The target is a CRS1/YhbY domain protein from Candidatus Kinetoplastibacterium. The site spans helices, neighboring strands and loops, and the binder is an antibody Fv, numbered sequentially along each chain.

Target sequence: MYNTKNTETKNQKHNKLKITSHKLKPIVTISYKGFTLPVHKEIDVALKAHELIKIKINKKEKIEREEIINKICNDLNCTLIKSIGRIIVIYRENIE

Starting design: VH: QVQLQQSGAELVRPGTSVKISCKASGYILIDMNLGWVKQRPGHGLEWIGDIFTFNGKTNYNEKFKGKATLTADTSSSTAYMQLSSLTSEDSAVYFCATNANHKMYWGQGTTLTVSS VL: DIQMTQSSSSFSVSLGDRTTITCKASEDIDYYLAWFQQKPGNAPRLLISGKSTLQTGVPSRFSGSGSGKDYTLSITSLQTEDVATYYCQQRYKNSKTFGGGTKLEIK

Computed backbone of the complex, before any changes:
């Protein structure tokens, strides 16, 4: 069975996550108050429950949104899958 | 398991440049946020900056703008840090790190010695 | 730039005791505070992010607290493997400044 080595490439996994994300609705919205401690905890809970989530960032300036994305990924140890306008998709595989 | 493998130790002359690499292996993780840390003996830790390998977006500590240039090659899962106009103050161990899968993963460190 | 001050550079405590390591920021950093552990010859290890969020695989004897400019790392029931240098880091601004470090020794 020479085709039984069905090893996903990193691009295949990334593309599957991106495709799956198109069906998602944002479940967390980051308001003008930014990435507050309550929001940090809310996103952590959402990642634990769903692994792949969509977030809306209500900040006008691209620089402000990029700063928030950096903080989310660094503080919650998650991967940025997609970033378009005010919408991002983040992923964190559950270990347990 | 994510593993970060850094390029080997470097001994260079002042005024030159060096490029340190950090390759992710052992796991398929496309969109890393790869950070870089400097540690001089007796001086603790300094954050240099980070880069999202997905789109090449960088975020620098202002102190290191003009000194460090961060790049990434997504096809090889490798990030690079170039240090320019080297002086003895650039002699340090440099670490790469990434946040993913509930924790922070670190490279083994690259020792840079700038000597005349 | 934001300065991070760890007032004690080192101290010794007994096995099984509780200890606290303090970190003071030169300006309000909200809750954007991380704690790292580093043993000689190794890369740092992230223990806590967002002032109090314990990282996966870190023993529950570690905890973080604080607000504004003042933050603490608490270690209860000290173990021999806790001998290390501990650094705080602010993640409020892009400089992401580290404190000078606190070396913890066990008597």
């Amino acid at each position: 069975m020479y085709n039984t080595k069905n090893t996903e490439t990193k691009n295949q996994k990334h593309n599957k996550l991106k495709i799956t994300s198109h069906k998602l609705k944002p479940i967390v919205t980051i308001s003008y108050k930014g990435f507050t401690l309550p929001v940090h905890k809310e996103i952590d809970v959402a990642l634990k429950a769903h692994e792949l989530i969509k977030i809306k960032i209500n900040k006008k300036e691209k620089i402000e949104r990029e700063e928030i994305i950096n903080k989310i990924c660094n503080d919650l140890n998650c991967t940025l899958i997609k970033s378009i306008g005010r919408i991002i998709v983040i992923y964190r595989e559950n270990i347990e | 398991q994510v593993q970060l493998q850094q390029s080997g130790a470097e001994l260079v002359r002042p005024g030159t440049s060096v490029k340190i690499s950090c390759k992710a292996s052992g796991y398929i993780l496309i969109d890393m946020n790869l950070g870089w840390v400097k540690q001089r003996p007796g001086h603790g830790l300094e954050w240099i900056g980070d880069i999202f390998t997905f789109n090449g977006k960088t975020n620098y500590n202002e102190k290191f703008k003009g000194k460090a240039t961060l790049t990434a090659d997504t096809s090889s899962s490798t990030a690079y840090m170039q240090l320019s106009s080297l002086t003895s103050e650039d002699s340090a161990v440099y670490f790469c790190a990434t946040n993913a899968n509930h924790k922070m993963y670190w490279g083994q460190g690259t020792t840079l010695t700038v000597s005349s | 730039d934001i300065q991070m001050t760890q007032s004690s550079s080192s101290f010794s405590v007994s096995l099984g005791d509780r200890t606290t390591i303090t970190c003071k920021a030169s300006e309000d950093i909200d809750y954007y505070l991380a704690w790292f552990q580093q043993k000689p010859g190794n890369a740092p290890r992230l223990l806590i992010s967002g002032k109090s969020t314990l990282q996966t695989g870190v023993p529950s004897r570690f905890s973080g607290s604080g607000s504004g400019k003042d933050y603490t790392l608490s270690i209860t029931s000290l173990q021999t493997e806790d001998v290390a240098t501990y650094y705080c880091q602010q993640r409020y601004k892009n400089s992401k400044t580290f404190g000078g470090g606190t070396k913890l020794e066990i008597k």

All structures and outcomes here are computed, and none has been tested experimentally. Each round mutates the best design so far and is compared with it. Binder residues are marked heavy or light.

Round 1. What's the binding verdict on heavy Tyr27→Arg, Asp50→Tyr and Lys103→Glu?

Prediction: Unfavorable, with weaker binding. Heavy Tyr27's hydrogen bonds to target Lys13 and Glu93 disappear, as does heavy Asp50's to target Asn70. Heavy Glu103 makes no lasting contact, and the binder shifts. The lost bonds may explain the decline, and the starting design stays.

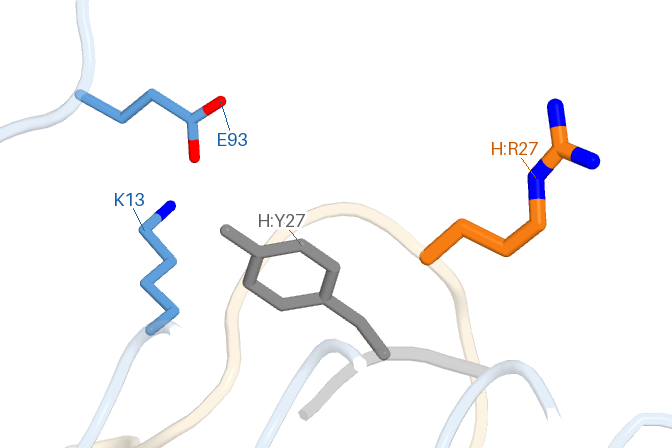
Heavy Tyr27→Arg near target Lys13 and Glu93, with the old side chain gray, the new one orange and target residues blue. Each close-up shows one of several predicted models, with close polar atoms joined by dashes; some don't hold up in repeat predictions, and the text doesn't count them.

Round 2. Would heavy Lys103→Arg with light Tyr31→Phe count as affinity-maturing?

Prediction: Yes, affinity improves, and both are kept. In CDR-L1, light Phe31 gives up tyrosine's hydrogen bonds to the backbone of target Phe35 and Thr36, but lies against both residues, Leu37 and His40. This partly greasy patch seems to suit a plain ring. Heavy Arg103 only grazes target Asn77, as lysine did.

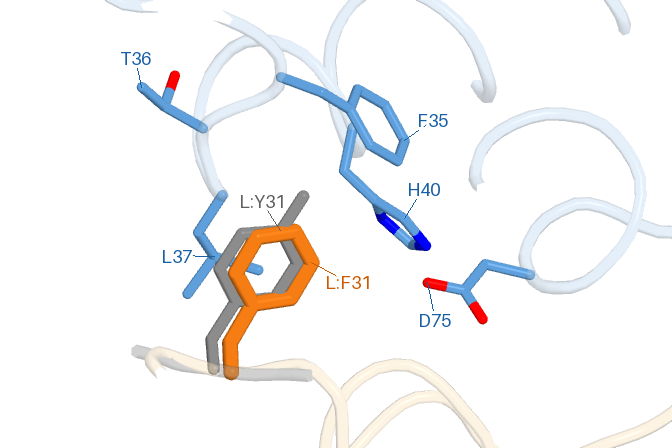
Light Tyr31→Phe beside target Phe35, Thr36, Leu37 and His40.

Round 3. Is binding stronger or weaker with heavy Phe54→Tyr, light Phe31→Lys and light Ser49→Pro?

Prediction: Much weaker, and all are dropped. No reliable binding arrangement emerges, so the cause is uncertain. Light Lys31 puts a charge where a ring fitted, and light Pro49 removes the hydroxyl from a position that bonded to target Asp75's backbone. Heavy Phe54 had only brushed the target.

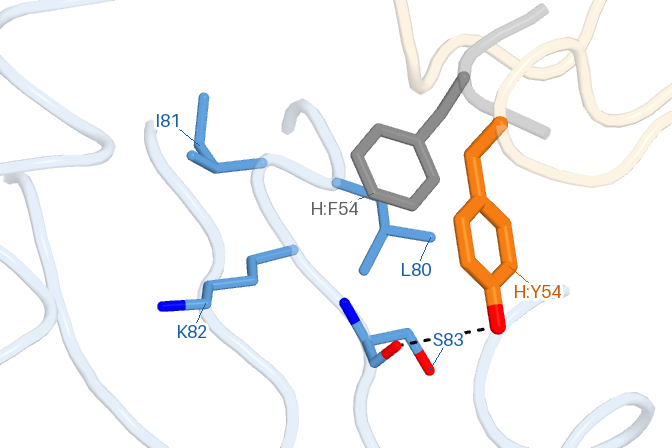
Heavy Phe54→Tyr with target Leu80, Ile81, Lys82 and Ser83.

Round 4. Do heavy Phe54→Ile, Asn55→Leu and His102→Gly loosen the hold on the target?

Prediction: No, the hold becomes firmer, and all are kept. In CDR-H2, heavy Ile54 settles against target Leu80 and Ile81, while heavy Leu55 reaches target Glu66, Ile69 and Leu80, where asparagine had no steady contact. In CDR-H3, heavy Gly102 loses histidine's bonds to target Arg92 and Glu93 but retains its backbone bonds to target Asn77. The added hydrophobic packing plausibly outweighs that loss.

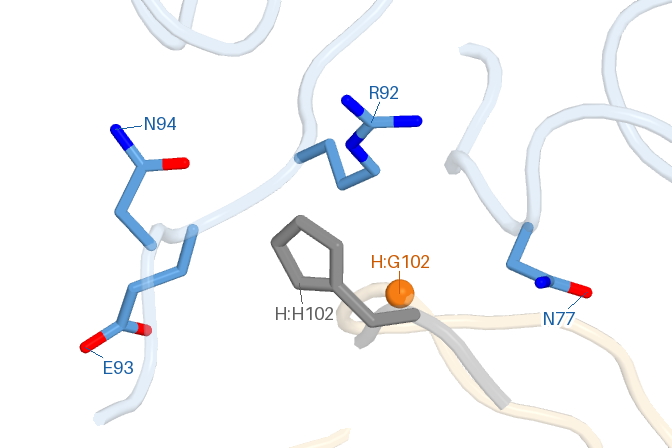
Heavy His102→Gly near target Asn77, Arg92 and Glu93.

Round 5. True or false: with heavy Lys57→Arg and light Tyr32→Arg, the binder falls behind the best design so far.

Prediction: True, it binds far less well, and neither is kept. Heavy Arg57 preserves the salt bridge to target Glu66. Light Arg32 retains tyrosine's contacts and pairs with target Asp75, but brings positive charge close to target Lys71. Repulsion may contribute, and bonds to target Asn70 and Asn74 are lost elsewhere.

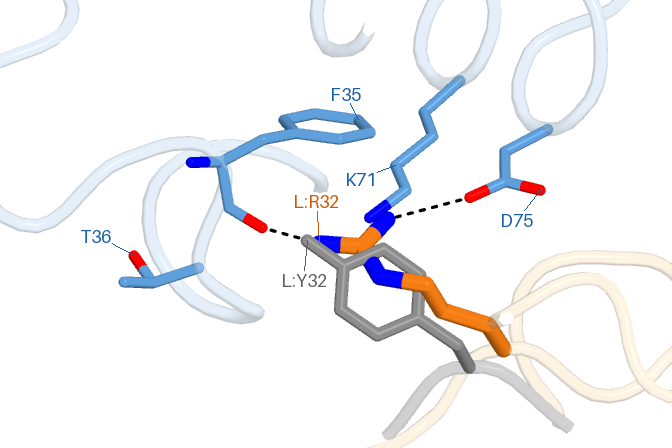
Light Tyr32→Arg among target Phe35, Lys71 and Asp75.

Round 6. Is heavy Asp31→Ser with light Arg91→Thr beneficial, detrimental or neutral?

Prediction: Neutral, so neither is adopted. Heavy Ser31 trades a hydrogen bond to target His14 for one to target Leu80's backbone. Light Thr91 loses arginine's salt bridge to target Asp75 and its bond to target Asn74's backbone. The contacts do not explain why this costs so little.

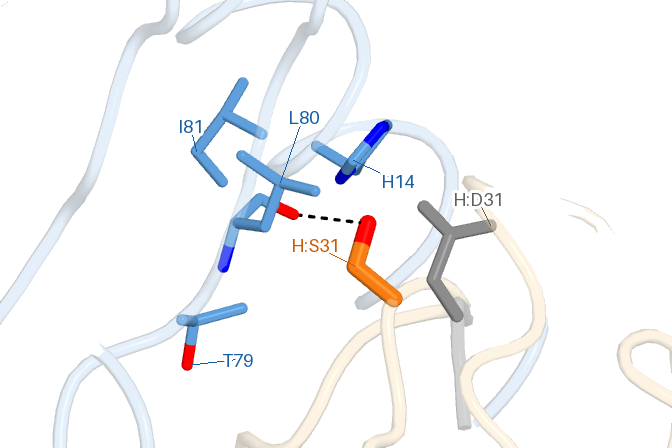
Heavy Asp31→Ser near target His14 and Leu80.

Round 7. What's the verdict on heavy Asn99→Thr, heavy Ala100→Asp and light Gly50→Val?

Prediction: Unfavorable, with much weaker binding, and all are discarded. Heavy Asn99's amide bonded to target Asn77 and Asn74's backbone, whereas threonine scarcely reaches the target. Neighboring CDR-H3 backbone bonds to target Asn77 also vanish. Heavy Asp100 gains a salt bridge to target Lys10, and light Val50 meets target His40 and Asp75, apparently too little compensation.

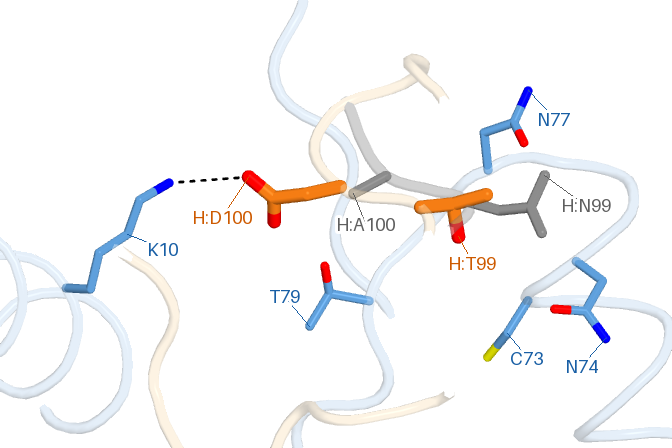
Heavy Asn99→Thr and Ala100→Asp with target Lys10, Asn74 and Asn77.

Round 8. Would heavy Leu29→His, heavy Asn99→Ile and light Tyr32→Ile mature affinity?

Prediction: No, they erode it sharply, and none is kept. The binder docks differently: heavy Ile99 lies on target Ile63 and Glu67, and light Ile32 leaves target Phe35 and Lys71 for Glu66. Heavy position 29 has no steady contact either way. Together with round 7, this suggests that heavy Asn99's amide anchors the loop.

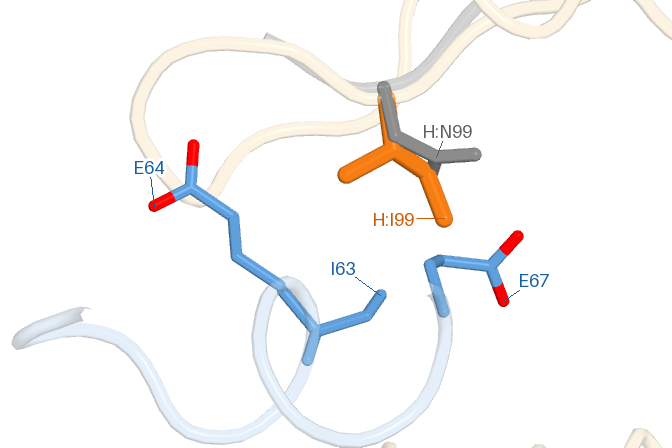
Heavy Asn99→Ile near target Ile63 and Glu67, with the old binder laid onto the new pose.

Round 9. Pick the word for binding with heavy Ile28→Pro, heavy Asn101→Gln and light Phe31→Lys: stronger or weaker?

Prediction: Weaker by a wide margin, so all are dropped. The binder finds no dependable placement. Heavy Ile28 had no steady contact, while heavy Asn101 touched target Asn77 and Ile95. Light Lys31, shared with round 3, is the likeliest culprit, though it is never tried alone.

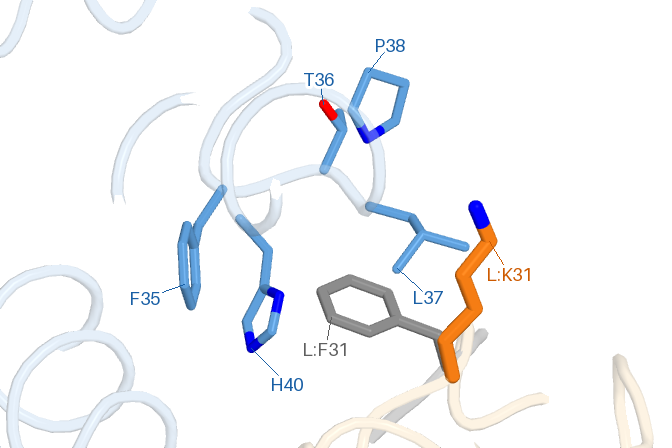
Light Phe31→Lys near target Phe35, Leu37 and His40, with the variant laid onto the earlier design's pose.

Round 10. Do heavy Gly26→Leu, Asp50→Arg and Phe52→Asp reduce the hold?

Prediction: Yes, greatly, and none is retained. Heavy Phe52 covered target Ile69, Asn70, Cys73 and Leu80, while aspartate only skims Leu80, and the binder shifts. A small charged group probably suits this largely hydrophobic surface poorly. Heavy Arg50 still bonds to target Asn70, and heavy Leu26 finds no lasting partner.

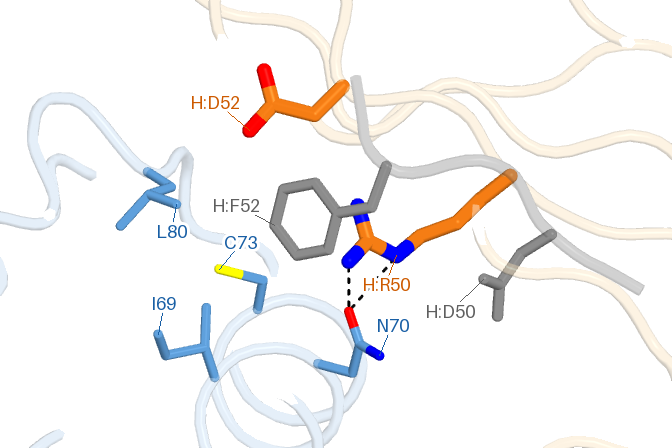
Heavy Phe52→Asp and Asp50→Arg beside target Ile69, Asn70, Cys73 and Leu80.

Round 11. True or false: heavy Asn101→Val with light Tyr92→Glu binds less well than the best design so far.

Prediction: False, it binds about as well, and neither is adopted. Heavy Val101 keeps the backbone bond to target Asn77 and the contact with target Ile95, so the amide seems dispensable. Light Glu92 exchanges a backbone bond to target Lys71 for a salt bridge.

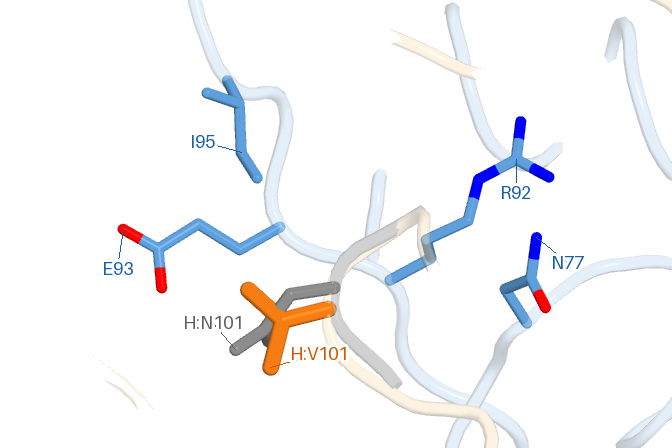
Heavy Asn101→Val near target Asn77 and Ile95.

Round 12. Choose a label for heavy Ile28→Val, heavy Leu29→Ile and light Tyr92→Asn: beneficial, detrimental or neutral.

Prediction: Neutral, and the design is unchanged. The conservative CDR-H1 swaps add modest contact, with heavy Val28 brushing target Lys10 and heavy Ile29 resting on target Thr79. Light Asn92 keeps the bond to target Lys71, which uses the binder's backbone.

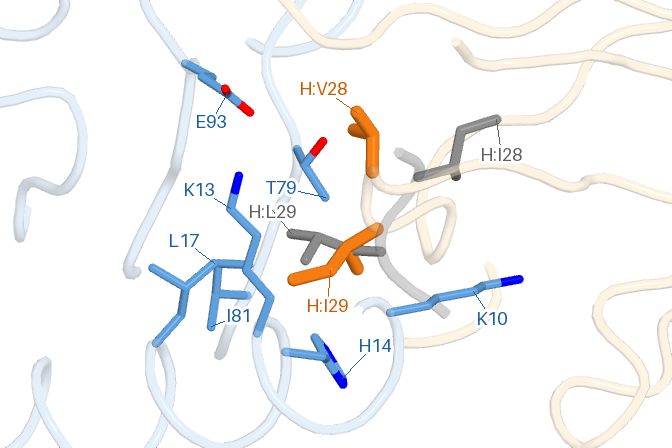
Heavy Leu29→Ile and Ile28→Val near target Lys10 and Thr79.

Round 13. What's the binding verdict on heavy Ile54→Ala with light Phe31→His?

Prediction: Unfavorable, with weaker binding, so both are dropped. Heavy Ala54 no longer reaches target Leu80 and Ile81, and neighboring heavy Leu55 loses its packing too. Light His31 bonds to target Phe35's backbone but stops packing against Phe35 and His40. Reduced hydrophobic coverage on either chain could be responsible.

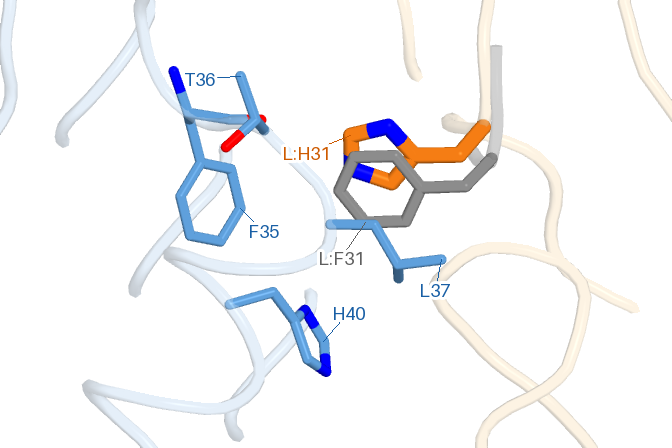
Light Phe31→His beside target Phe35, Thr36, Leu37 and His40.

Round 14. Would heavy Asp31→Pro, heavy Lys57→Arg and light Tyr32→Leu be affinity-maturing?

Prediction: Yes, affinity rises, and all are kept. Heavy Pro31 rests on target His14 without aspartate's hydrogen bond, and may stiffen CDR-H1. Light Leu32 loses the bond to target Phe35's backbone but still packs against Phe35 and Lys71, without adding charge. Heavy Arg57 maintains the salt bridge to target Glu66, and its presence here points to light Arg32 as round 5's problem.

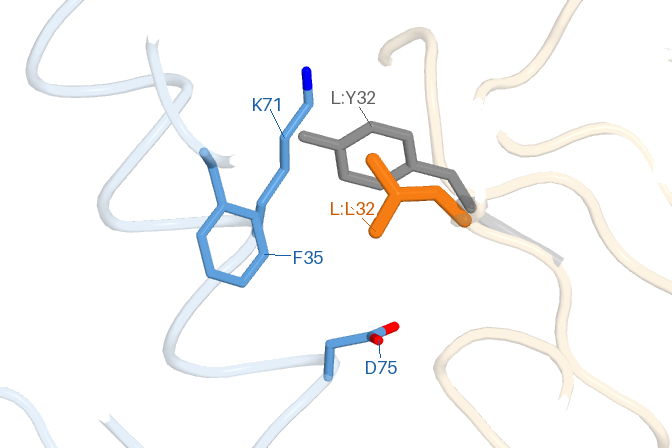
Light Tyr32→Leu among target Phe35, Lys71 and Asp75.

Round 15. Is binding stronger or weaker with heavy Pro31→Phe and light Tyr92→Asp?

Prediction: Neither, it is about equal, and they are not adopted. Heavy Phe31 extends from target His14 to Thr79 and Ile81, and light Asp92 adds a salt bridge to target Lys71. Heavy Leu29 loses contact with target Lys13 and Thr79, perhaps offsetting these gains.

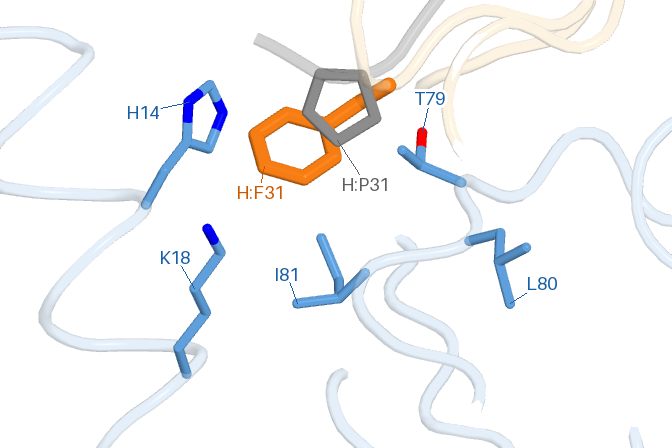
Heavy Pro31→Phe near target His14, Thr79 and Ile81.

Round 16. Do heavy Asn101→Asp, light Tyr92→Trp and light Lys96→Arg weaken the hold?

Prediction: No, it is essentially unaffected, and the design stays. Each preserves its predecessor's bond: heavy Asp101 to target Asn77, light Trp92 to target Lys71 and light Arg96 to target Asn70. Heavy Asp101 sits near the like-charged target Glu93 without evident cost.

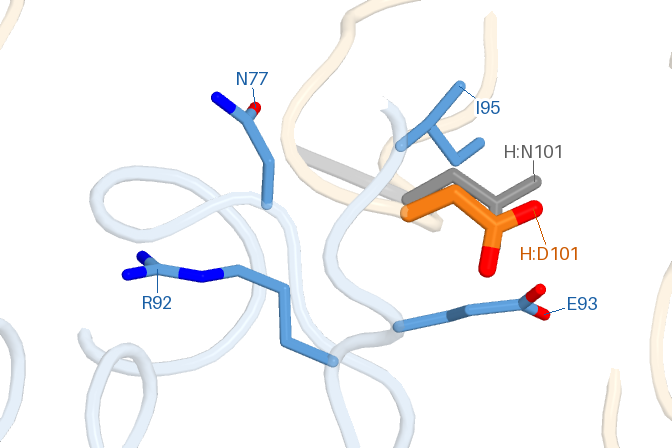
Heavy Asn101→Asp near target Asn77, Glu93 and Ile95.

The best design overall comes from round 14, carries the mutations of rounds 2 and 4 as well, and is predicted to bind far better than the start.

Final design: VH: QVQLQQSGAELVRPGTSVKISCKASGYILIPMNLGWVKQRPGHGLEWIGDIFTILGRTNYNEKFKGKATLTADTSSSTAYMQLSSLTSEDSAVYFCATNANGRMYWGQGTTLTVSS VL: DIQMTQSSSSFSVSLGDRTTITCKASEDIDFLLAWFQQKPGNAPRLLISGKSTLQTGVPSRFSGSGSGKDYTLSITSLQTEDVATYYCQQRYKNSKTFGGGTKLEIK

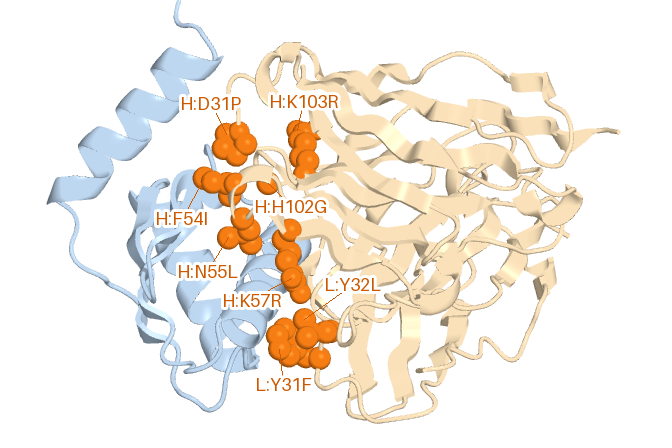
The final complex, with the target pale blue, the binder pale orange and side chains that differ from the start as orange spheres.

The predictions favor hydrophobic side chains on either side of a polar center, although every mutation was tried in combination. Heavy Phe52, Ile54 and Leu55 cover the target's Ile69, Cys73, Leu80 and Ile81, while light Phe31 and Leu32 cover the region around target Phe35. Between these patches, they favor heavy Asn99's amide and the CDR-H3 backbone bonding to target Asn74 and Asn77, with heavy Asp50 at target Asn70 and a positive heavy residue 57 facing target Glu66.

Light position 92 tolerates varied side chains, and heavy position 101 accepts valine or aspartate. The predictions argue against positive charge at light 31 or 32, aspartate at heavy 52, shrinking heavy 54 to alanine, and replacing heavy Asn99. New salt bridges do not reliably improve predicted binding.